User: The target is a universal stress protein from Chloroflexota: MPDSAEIEKYGVILNPTDGSEVAARATEQAIYLAKATGAELIILHVVETTFAWYTGAFYQQIIDELREFGEKVLQKGAELAEKEGVKARTLSVDGHSGTAIVRVAEREGADLIVLGAVGRSMVEEALVGSVSHYVVRHAHCPVLVVK
The starting design is this minibinder: MEIEITLEELKKIHKKYKNSKDPEIQSILQSAAEDLIVENGNLSEEALDLQFDQITAFMGLYFLLKKQGYSAQEILDVAKKNEKEFYKEFIKNQ

Structure prediction before any mutation:
Amino acid sequence: MPDSAEIEKYGVILNPTDGSEVAARATEQAIYLAKATGAELIILHVVETTFAWYTGAFYQQIIDELREFGEKVLQKGAELAEKEGVKARTLSVDGHSGTAIVRVAEREGADLIVLGAVGRSMVEEALVGSVSHYVVRHAHCPVLVVK
Amino acid sequence: MEIEITLEELKKIHKKYKNSKDPEIQSILQSAAEDLIVENGNLSEEALDLQFDQITAFMGLYFLLKKQGYSAQEILDVAKKNEKEFYKEFIKNQ
């Protein structure tokens, strides 16, 4: 059946993760949806490089450690996807999380973004963190916000 | 991770690092100051001083928590959680 190619065009799910418990639940949902739809799953980690400003060698040392953390987060996500029989790519990018997520979604042709409602820095009264709020407002595709 | 840093603790960390006699810390601070000037050549001296104080506070927090065994990501989380308090304290009225 030649029409399955159009379904594949709408079959890219982007799952940004910061390694938090909420992010882990979002990754589980992304894996479920990828499995159910046959979509490609891209698990994304953003190394937040915009915090330290300008400290030369000291800055680079911090960034290298943040990259090592991100690699572990992505490896855990990939292992979970493999356990469920879902083909997943992992992707690491530098920058500000909200803008990086939107940019990657556009570049990779994501048909759905699945991410956690809040990140690693929880605000007790916040239902939706600043990153997820930014992504919902600026993404070109549907966004599933997981609580 | 259950790190809570008060504004008072952050002030003490900032002063300790800004006034450090440790040659390695002095070298890192000098490099940071030079990078700020190169990258922000249009900023006033007062704005550059403020950014330097912010960097110094972050560096102090990083070294303190690294000594206690925390990862860079955990330290970043603490810094982001306290960013507004840090910003308020290290901004002078113009």
């Amino acid at each position: 059946m030649p029409d399955s190619a159009e379904i594949e065009k709408y079959g890219v799910i982007l799952n940004p993760t910061d390694g938090s418990e909420v992010a882990a639940r979002a990754t589980e949902q992304a894996i479920y949806l990828a499995k159910a739809t046959g979509a490609e799953l891209i698990i994304l980690h953003v190394v937040e490089t915009t915090f330290a400003w300008y400290t030369g060698a000291f800055y680079q040392q911090i960034i290298d450690e943040l990259r090592e953390f991100g690699e572990k987060v992505l490896q855990k996500g990939a292992e979970l996807a493999e356990k469920e029989g879902v083909k997943a790519r992992t992707l690491s990018v530098d920058g500000h999380s909200g803008t990086a997520i939107v940019r990657v979604a556009e570049r990779e042709g994501a048909d759905l973004i699945v991410l956690g409602a809040v990140g690693r820095s929880m605000v007790e009264e916040a239902l939706v963190g600043s990153v997820s709020h930014y992504v919902v407002r600026h993404a070109h595709c549907p966004v599933l916000v997981v609580k | 991770m259950e790190i809570e840093i008060t504004l008072e603790e952050l002030k003490k960390i900032h002063k300790k690092y800004k006034n450090s006699k440790d040659p390695e810390i002095q070298s890192i601070l000098q490099s940071a100051a030079e990078d700020l000037i190169v990258e922000n050549g249009n900023l006033s001296e007062e704005a550059l001083d403020l950014q330097f104080d912010q960097i110094t506070a972050f560096m102090g927090l990083y070294f303190l928590l690294k000594k206690q065994g925390y990862s860079a990501q955990e330290i970043l989380d603490v810094a982001k959680k306290n960013e507004k308090e840090f910003y308020k304290e290290f901004i002078k009225n113009q």
How does it sit?

Advisor: Every structure and every gain, loss or tie here is a computed estimate, not a measurement. The binder uses its third and fourth helices. Its Ile55 meets target Trp53, its Met59, Tyr62 and Phe63 gather around target Phe58, and its Gln73 and Leu76 cover target Leu66. Binder Lys66, Asp77 and Lys80 form salt bridges with target Glu65, Arg120 and Glu48, respectively. This design is our reference until another beats it.

User: Does p.Leu36Ala/p.Phe63Trp/p.Glu74Lys in the binder raise, lower or preserve predicted binding?

Advisor: It lowers it, and the design cannot be placed reliably. Binder Phe63 rests against target Phe58, where tryptophan may be too bulky. Lysine at binder position 74 also brings positive charge near target Arg120. No single swap can be blamed.

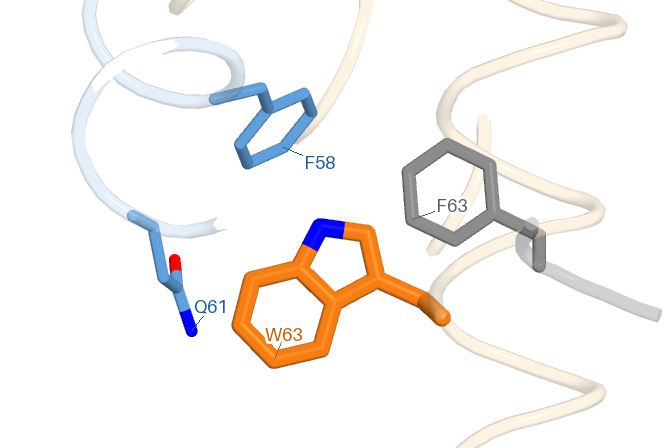
The p.Phe63Trp swap near target Phe58 and Gln61, with the old side chain gray, the new one orange and target residues blue. These views use one predicted model apiece and draw its polar contacts as dashes; the text follows the consensus of the predictions, so the two can differ.

User: Would replacing the reference with p.Asp35Tyr/p.Asp77His improve predicted binding?

Advisor: No, it's a setback, with the placement uncertain. Histidine is mostly neutral, so it probably forfeits binder Asp77's salt bridge with target Arg120. Tyrosine also adds bulk where binder Asp35 grazes target Thr55 and Gly56.

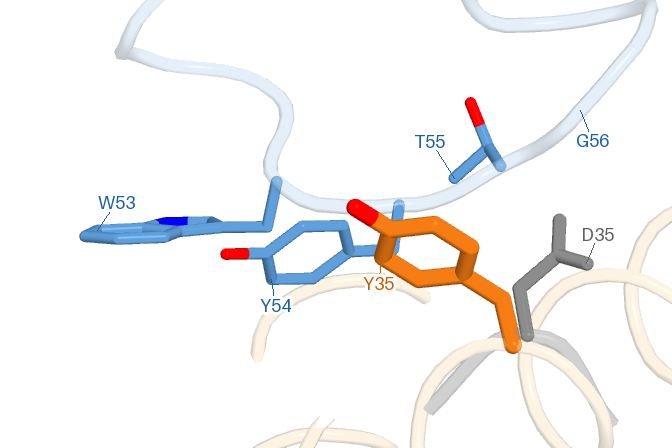
The p.Asp35Tyr swap laid onto the reference pose, near target Trp53, Tyr54, Thr55 and Gly56.

User: How's predicted binding affected by p.Leu36Met/p.Gln73Ser/p.Glu74Ile/p.Lys81Arg?

Advisor: Negatively, and no dependable pose emerges. Of these binder residues, only Gln73 makes substantial contact, lying against target Leu66, Phe69 and Arg120. Serine may be too short to cover that patch, though the other swaps could contribute.

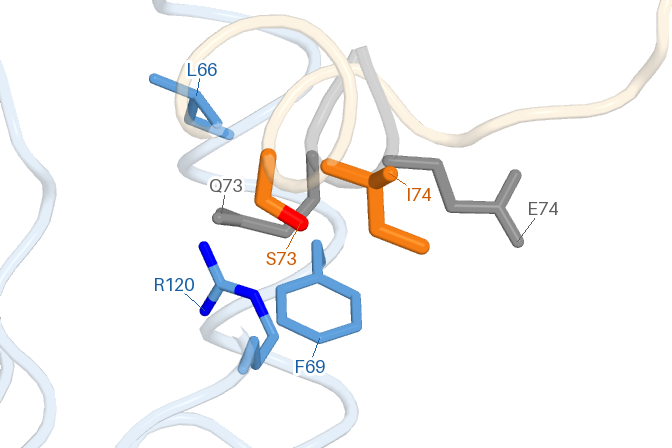
The p.Gln73Ser/p.Glu74Ile swaps near target Leu66, Phe69 and Arg120.

User: Is predicted binding lost with p.Ser31Tyr/p.Phe58Tyr/p.Lys66Gln?

Advisor: Yes, it declines, and the pose becomes doubtful. In the reference, binder Ser31 has no lasting contact and binder Phe58 only brushes target Phe51. The clearest suspect is glutamine, which lacks the charge that pairs binder Lys66 with target Glu65.

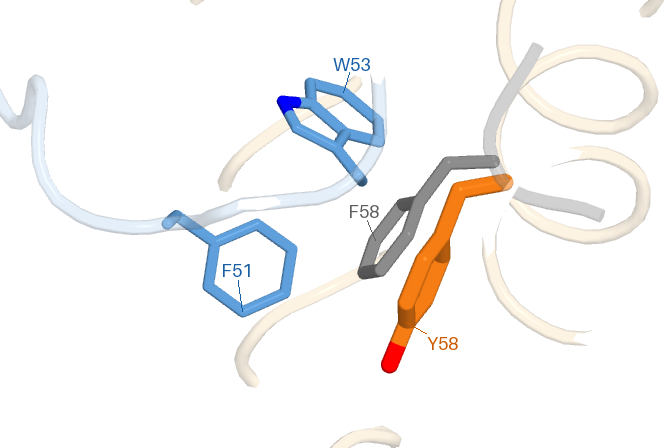
The p.Phe58Tyr swap near target Phe51 and Trp53.

User: Does p.Leu36Ile/p.Phe58Tyr raise, lower or preserve predicted binding?

Advisor: It preserves it, so the reference stays. Binder Tyr58 leans on target Phe51 and Trp53 with no clear benefit, while binder position 36 remains out of steady contact. That suggests the previous loss comes from its other swaps.

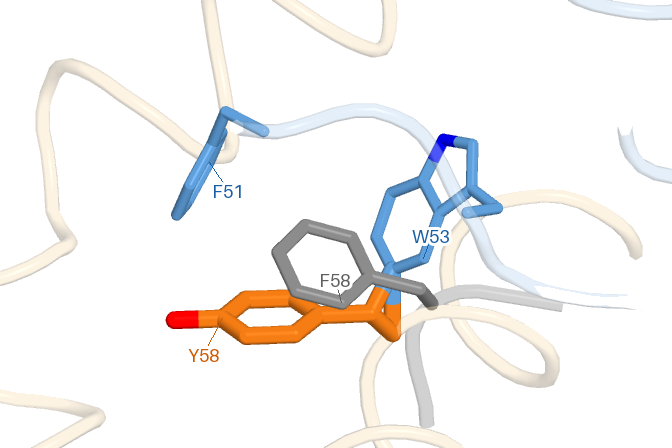
The p.Phe58Tyr swap beside target Phe51 and Trp53.

User: Would p.Asp35Glu be a predicted improvement on the reference?

Advisor: No, it's a lateral change and isn't kept. Binder Asp35 skims target Thr55 and Gly56, and the longer glutamate reaches target Tyr54, but that contact brings no evident gain.

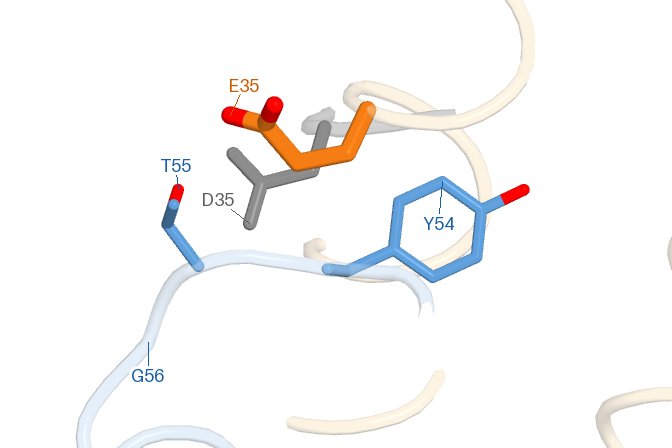
The p.Asp35Glu swap near target Tyr54, Thr55 and Gly56.

User: How does p.Tyr62Leu affect predicted binding?

Advisor: Negatively, leaving no trustworthy pose. Binder Tyr62 sets its ring against target Phe58 and Ile62 and hydrogen-bonds to target Glu65. Leucine has neither ring nor hydroxyl, so hydrophobicity alone seems insufficient here.

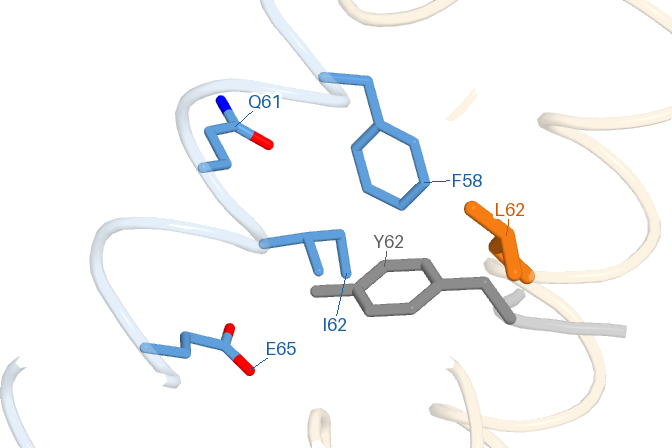
The p.Tyr62Leu swap near target Phe58, Gln61, Ile62 and Glu65.

User: Do the predictions show binding lost with p.Lys66Leu?

Advisor: Yes, it declines, and the placement is unreliable. Leucine cannot form binder Lys66's salt bridge with target Glu65. Together with the earlier glutamine design, this suggests the positive charge matters.

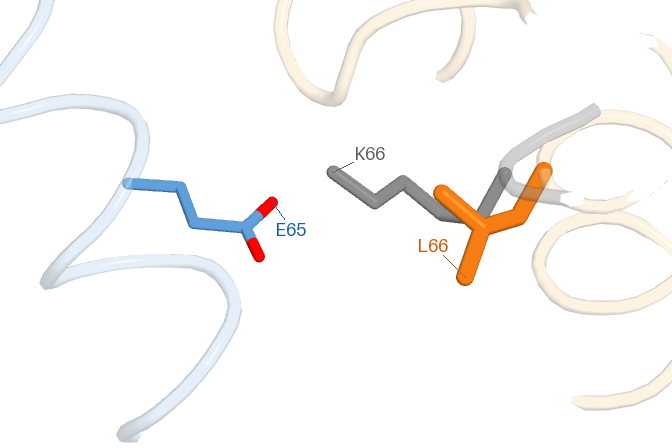
The p.Lys66Leu swap near target Glu65.

User: Is p.Asp35Met/p.Gln51Lys/p.Met59Val/p.Glu83Arg expected to raise, lower or preserve binding?

Advisor: To raise it, making this the new reference. Binder Met35 lies against target Tyr54, and binder Val59 keeps the contact with target Phe58. Binder positions 51 and 83 make no steady contact before or after. Methionine may suit the aromatic ring better than an acid does, but its share of the gain is unknown.

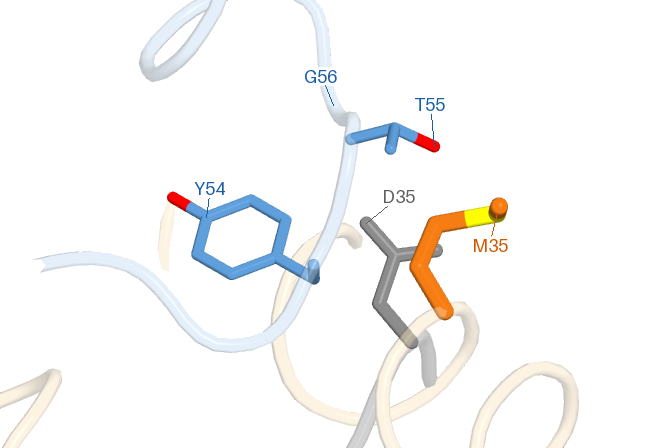
The p.Asp35Met swap near target Tyr54, Thr55 and Gly56.

User: Would moving to p.His14Arg/p.Asn40Phe/p.Gln54Arg/p.Asn82Leu improve predicted binding?

Advisor: No, it's a sideways step, so the reference holds. Phe40, in a binder loop, gains contact with target Trp53, but binder Ile55 loses its own, and position 54 no longer brushes that ring. Binder Ala32 and Glu39 also let go of target Tyr54 and Thr55, respectively. The changes may cancel out.

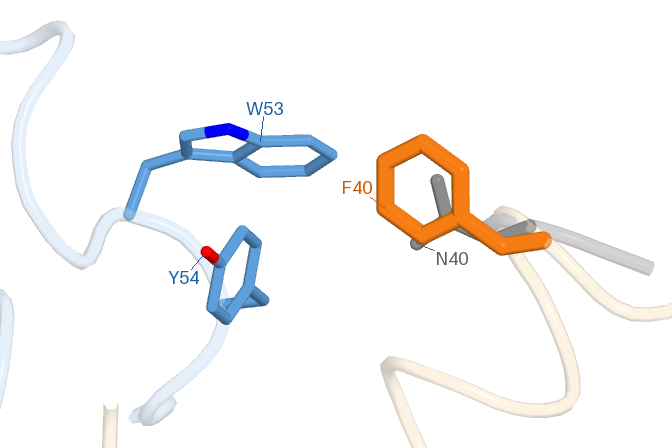
The p.Asn40Phe swap near target Trp53 and Tyr54, with the old binder laid onto the new pose.

User: What does p.Ile55Thr/p.Phe63Met/p.Leu76Pro do to predicted binding?

Advisor: It weakens it greatly, and no credible pose remains. All three binder sites touch the target: Ile55 at Trp53 and Tyr54, Phe63 at Phe58, and Leu76 at Phe51 and Leu66. Proline is a likely culprit because it disrupts helices, but it isn't tested alone.

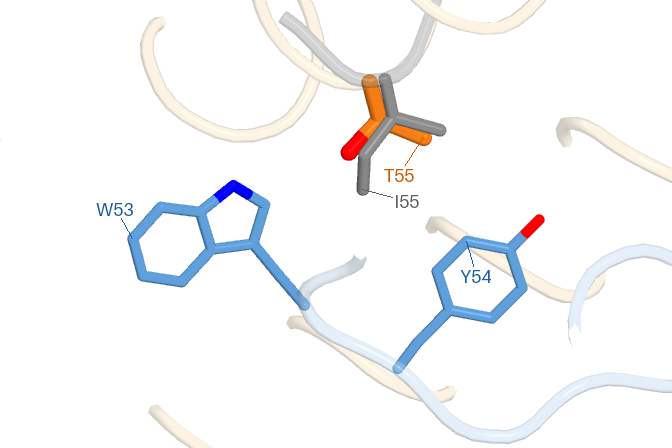
The p.Ile55Thr swap laid onto the reference pose, near target Trp53 and Tyr54.

User: Is binding predicted to be lost with p.Ser31Glu/p.Leu76Val?

Advisor: No, there's a large gain, and this becomes the reference. Where serine has no stable contact, binder Glu31 reaches target Tyr54, Gly56 and Ala57 and hydrogen-bonds to the Ala57 backbone. Its carboxylate plausibly suits exposed backbone NH groups where the target loop enters a helix. Binder Val76 still meets target Phe51 and Leu66. Elsewhere, binder Gln54 settles on target Trp53, and binder Phe63 leaves target Phe58. The two swaps' contributions aren't separated.

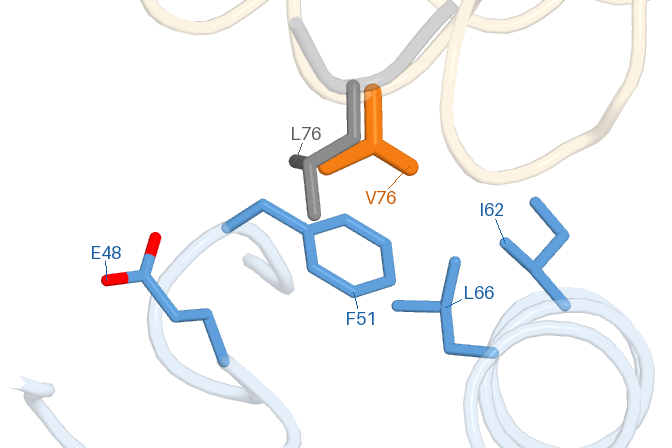
The p.Leu76Val swap near target Glu48, Phe51, Ile62 and Leu66.

User: Does p.Glu31Ala/p.Val59Ser raise, lower or preserve computed binding?

Advisor: It lowers it sharply. Binder Ala31 loses the glutamate's contacts, the pose shifts, and binder Ala32, Met35 and Glu39 come away from target Tyr54. Binder Ser59 still touches target Phe58 and adds a hydrogen bond to the target's Thr55 backbone, but this and other new contacts apparently don't compensate.

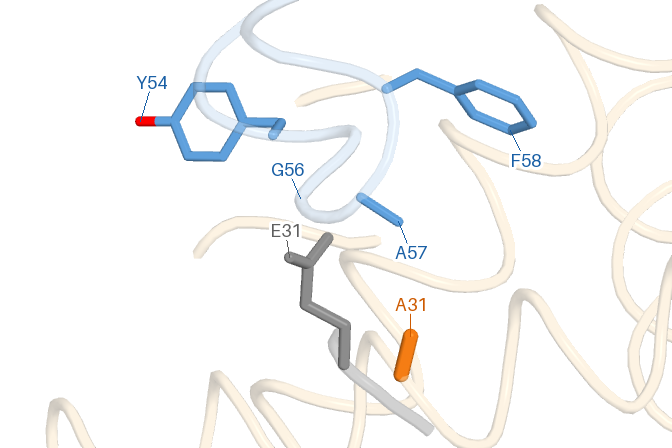
The p.Glu31Ala swap near target Tyr54, Gly56, Ala57 and Phe58.

User: Would trading the reference for p.Gly41Pro/p.Asn82Leu/p.Phe86Glu improve predicted binding?

Advisor: Yes, it's an improvement, and it becomes the reference. None of these binder sites holds the target before or after, so their contacts don't explain it. Proline might stiffen its loop. Elsewhere, binder Glu39 now rests on target Thr55, and binder Arg83 lies against target Phe51 and hydrogen-bonds to its backbone.

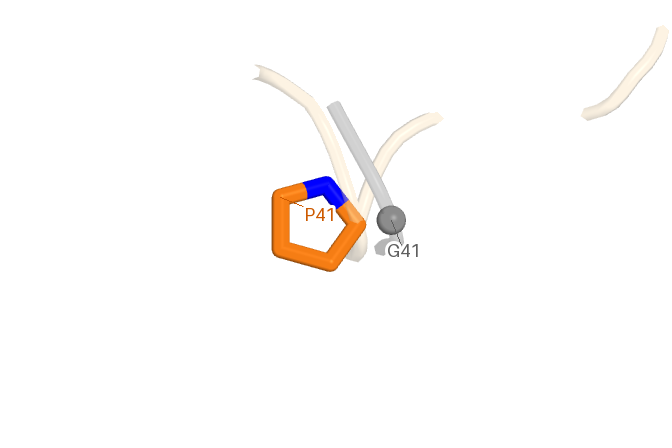
The p.Gly41Pro swap, with no target residue close enough to be drawn.

User: How is predicted binding affected by p.Ile55Asn?

Advisor: Positively, so it joins the reference. Binder Asn55 keeps isoleucine's contacts with target Trp53 and Tyr54 and adds a hydrogen bond to target Tyr59. Binder Leu36 and Lys51 also close in on target Trp53. The amide seems to satisfy a polar group within this aromatic patch, which isoleucine cannot do.

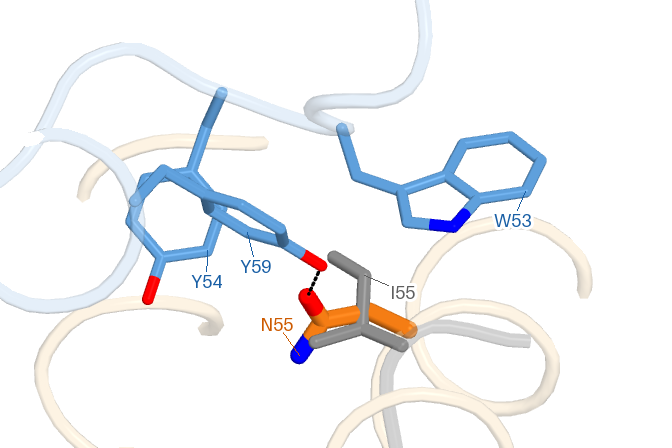
The p.Ile55Asn swap near target Trp53, Tyr54 and Tyr59.

User: Is predicted binding lost with p.Glu31Leu?

Advisor: Yes, it falls steeply. In the reference, binder Glu31 hydrogen-bonds to target Tyr54 and to the backbone of target Ala57 and Phe58. Leucine can make none of those bonds and only grazes the site. Binder Glu39 also loses its hydrogen bonds to target Thr55. As a lone swap, this points to Glu31's polar tip as an anchor.

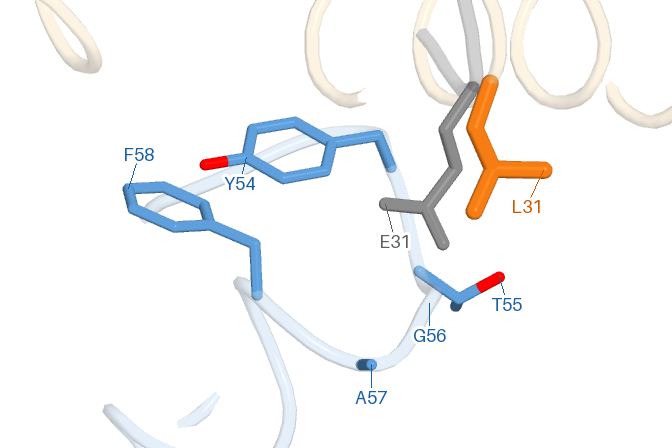
The p.Glu31Leu swap near target Tyr54, Thr55, Gly56, Ala57 and Phe58.

User: Which design comes out best, and what does this target want?

Advisor: The best is the reference reached with p.Ile55Asn: MEIEITLEELKKIHKKYKNSKDPEIQSILQEAAEMLIVENPNLSEEALDLKFDQNTAFVGLYFLLKKQGYSAQEIVDVAKKLRKEEYKEFIKNQ

It carries p.Ser31Glu/p.Asp35Met/p.Gly41Pro/p.Gln51Lys/p.Ile55Asn/p.Met59Val/p.Leu76Val/p.Asn82Leu/p.Glu83Arg/p.Phe86Glu. Its predicted binding is far better than the start's, with a confidently modelled interface that now includes the second helix.

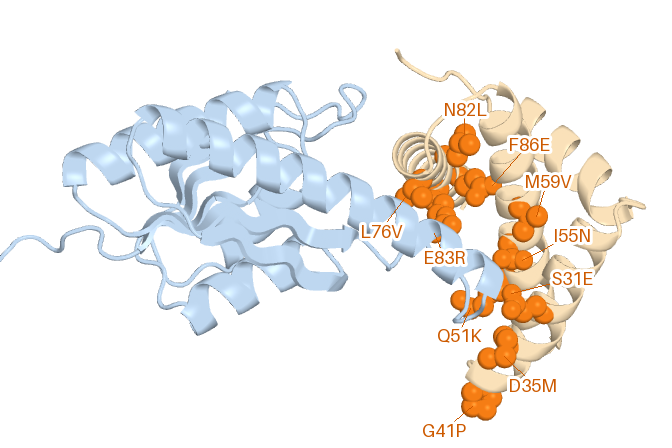
The whole final complex, with the target pale blue, the binder pale orange and side chains that differ from the start as orange spheres.

The predictions favor a binder that surrounds the target's aromatic stretch from Phe51 to Tyr59 and meets its polar groups. The best-supported binder residues, each tested by a lone swap, are Glu31 to accept backbone hydrogen bonds, Asn55 to bond with target Tyr59, aromatic Tyr62 against target Phe58 and Ile62, and positively charged Lys66 opposite target Glu65.

With less direct evidence, they favor nonpolar side chains at binder positions 35, 36, 59 and 76. They also support keeping binder Glu39 by target Thr55, Gln73 over target Leu66 and Phe69, Asp77 opposite target Arg120, and Lys80 opposite target Glu48.

They disfavor leucine at binder positions 31, 62 and 66 and, more tentatively, proline at 76. An extra contact with a target ring is not always enough, as binder Glu35, Phe40 and Tyr58 each make one in designs with no predicted gain.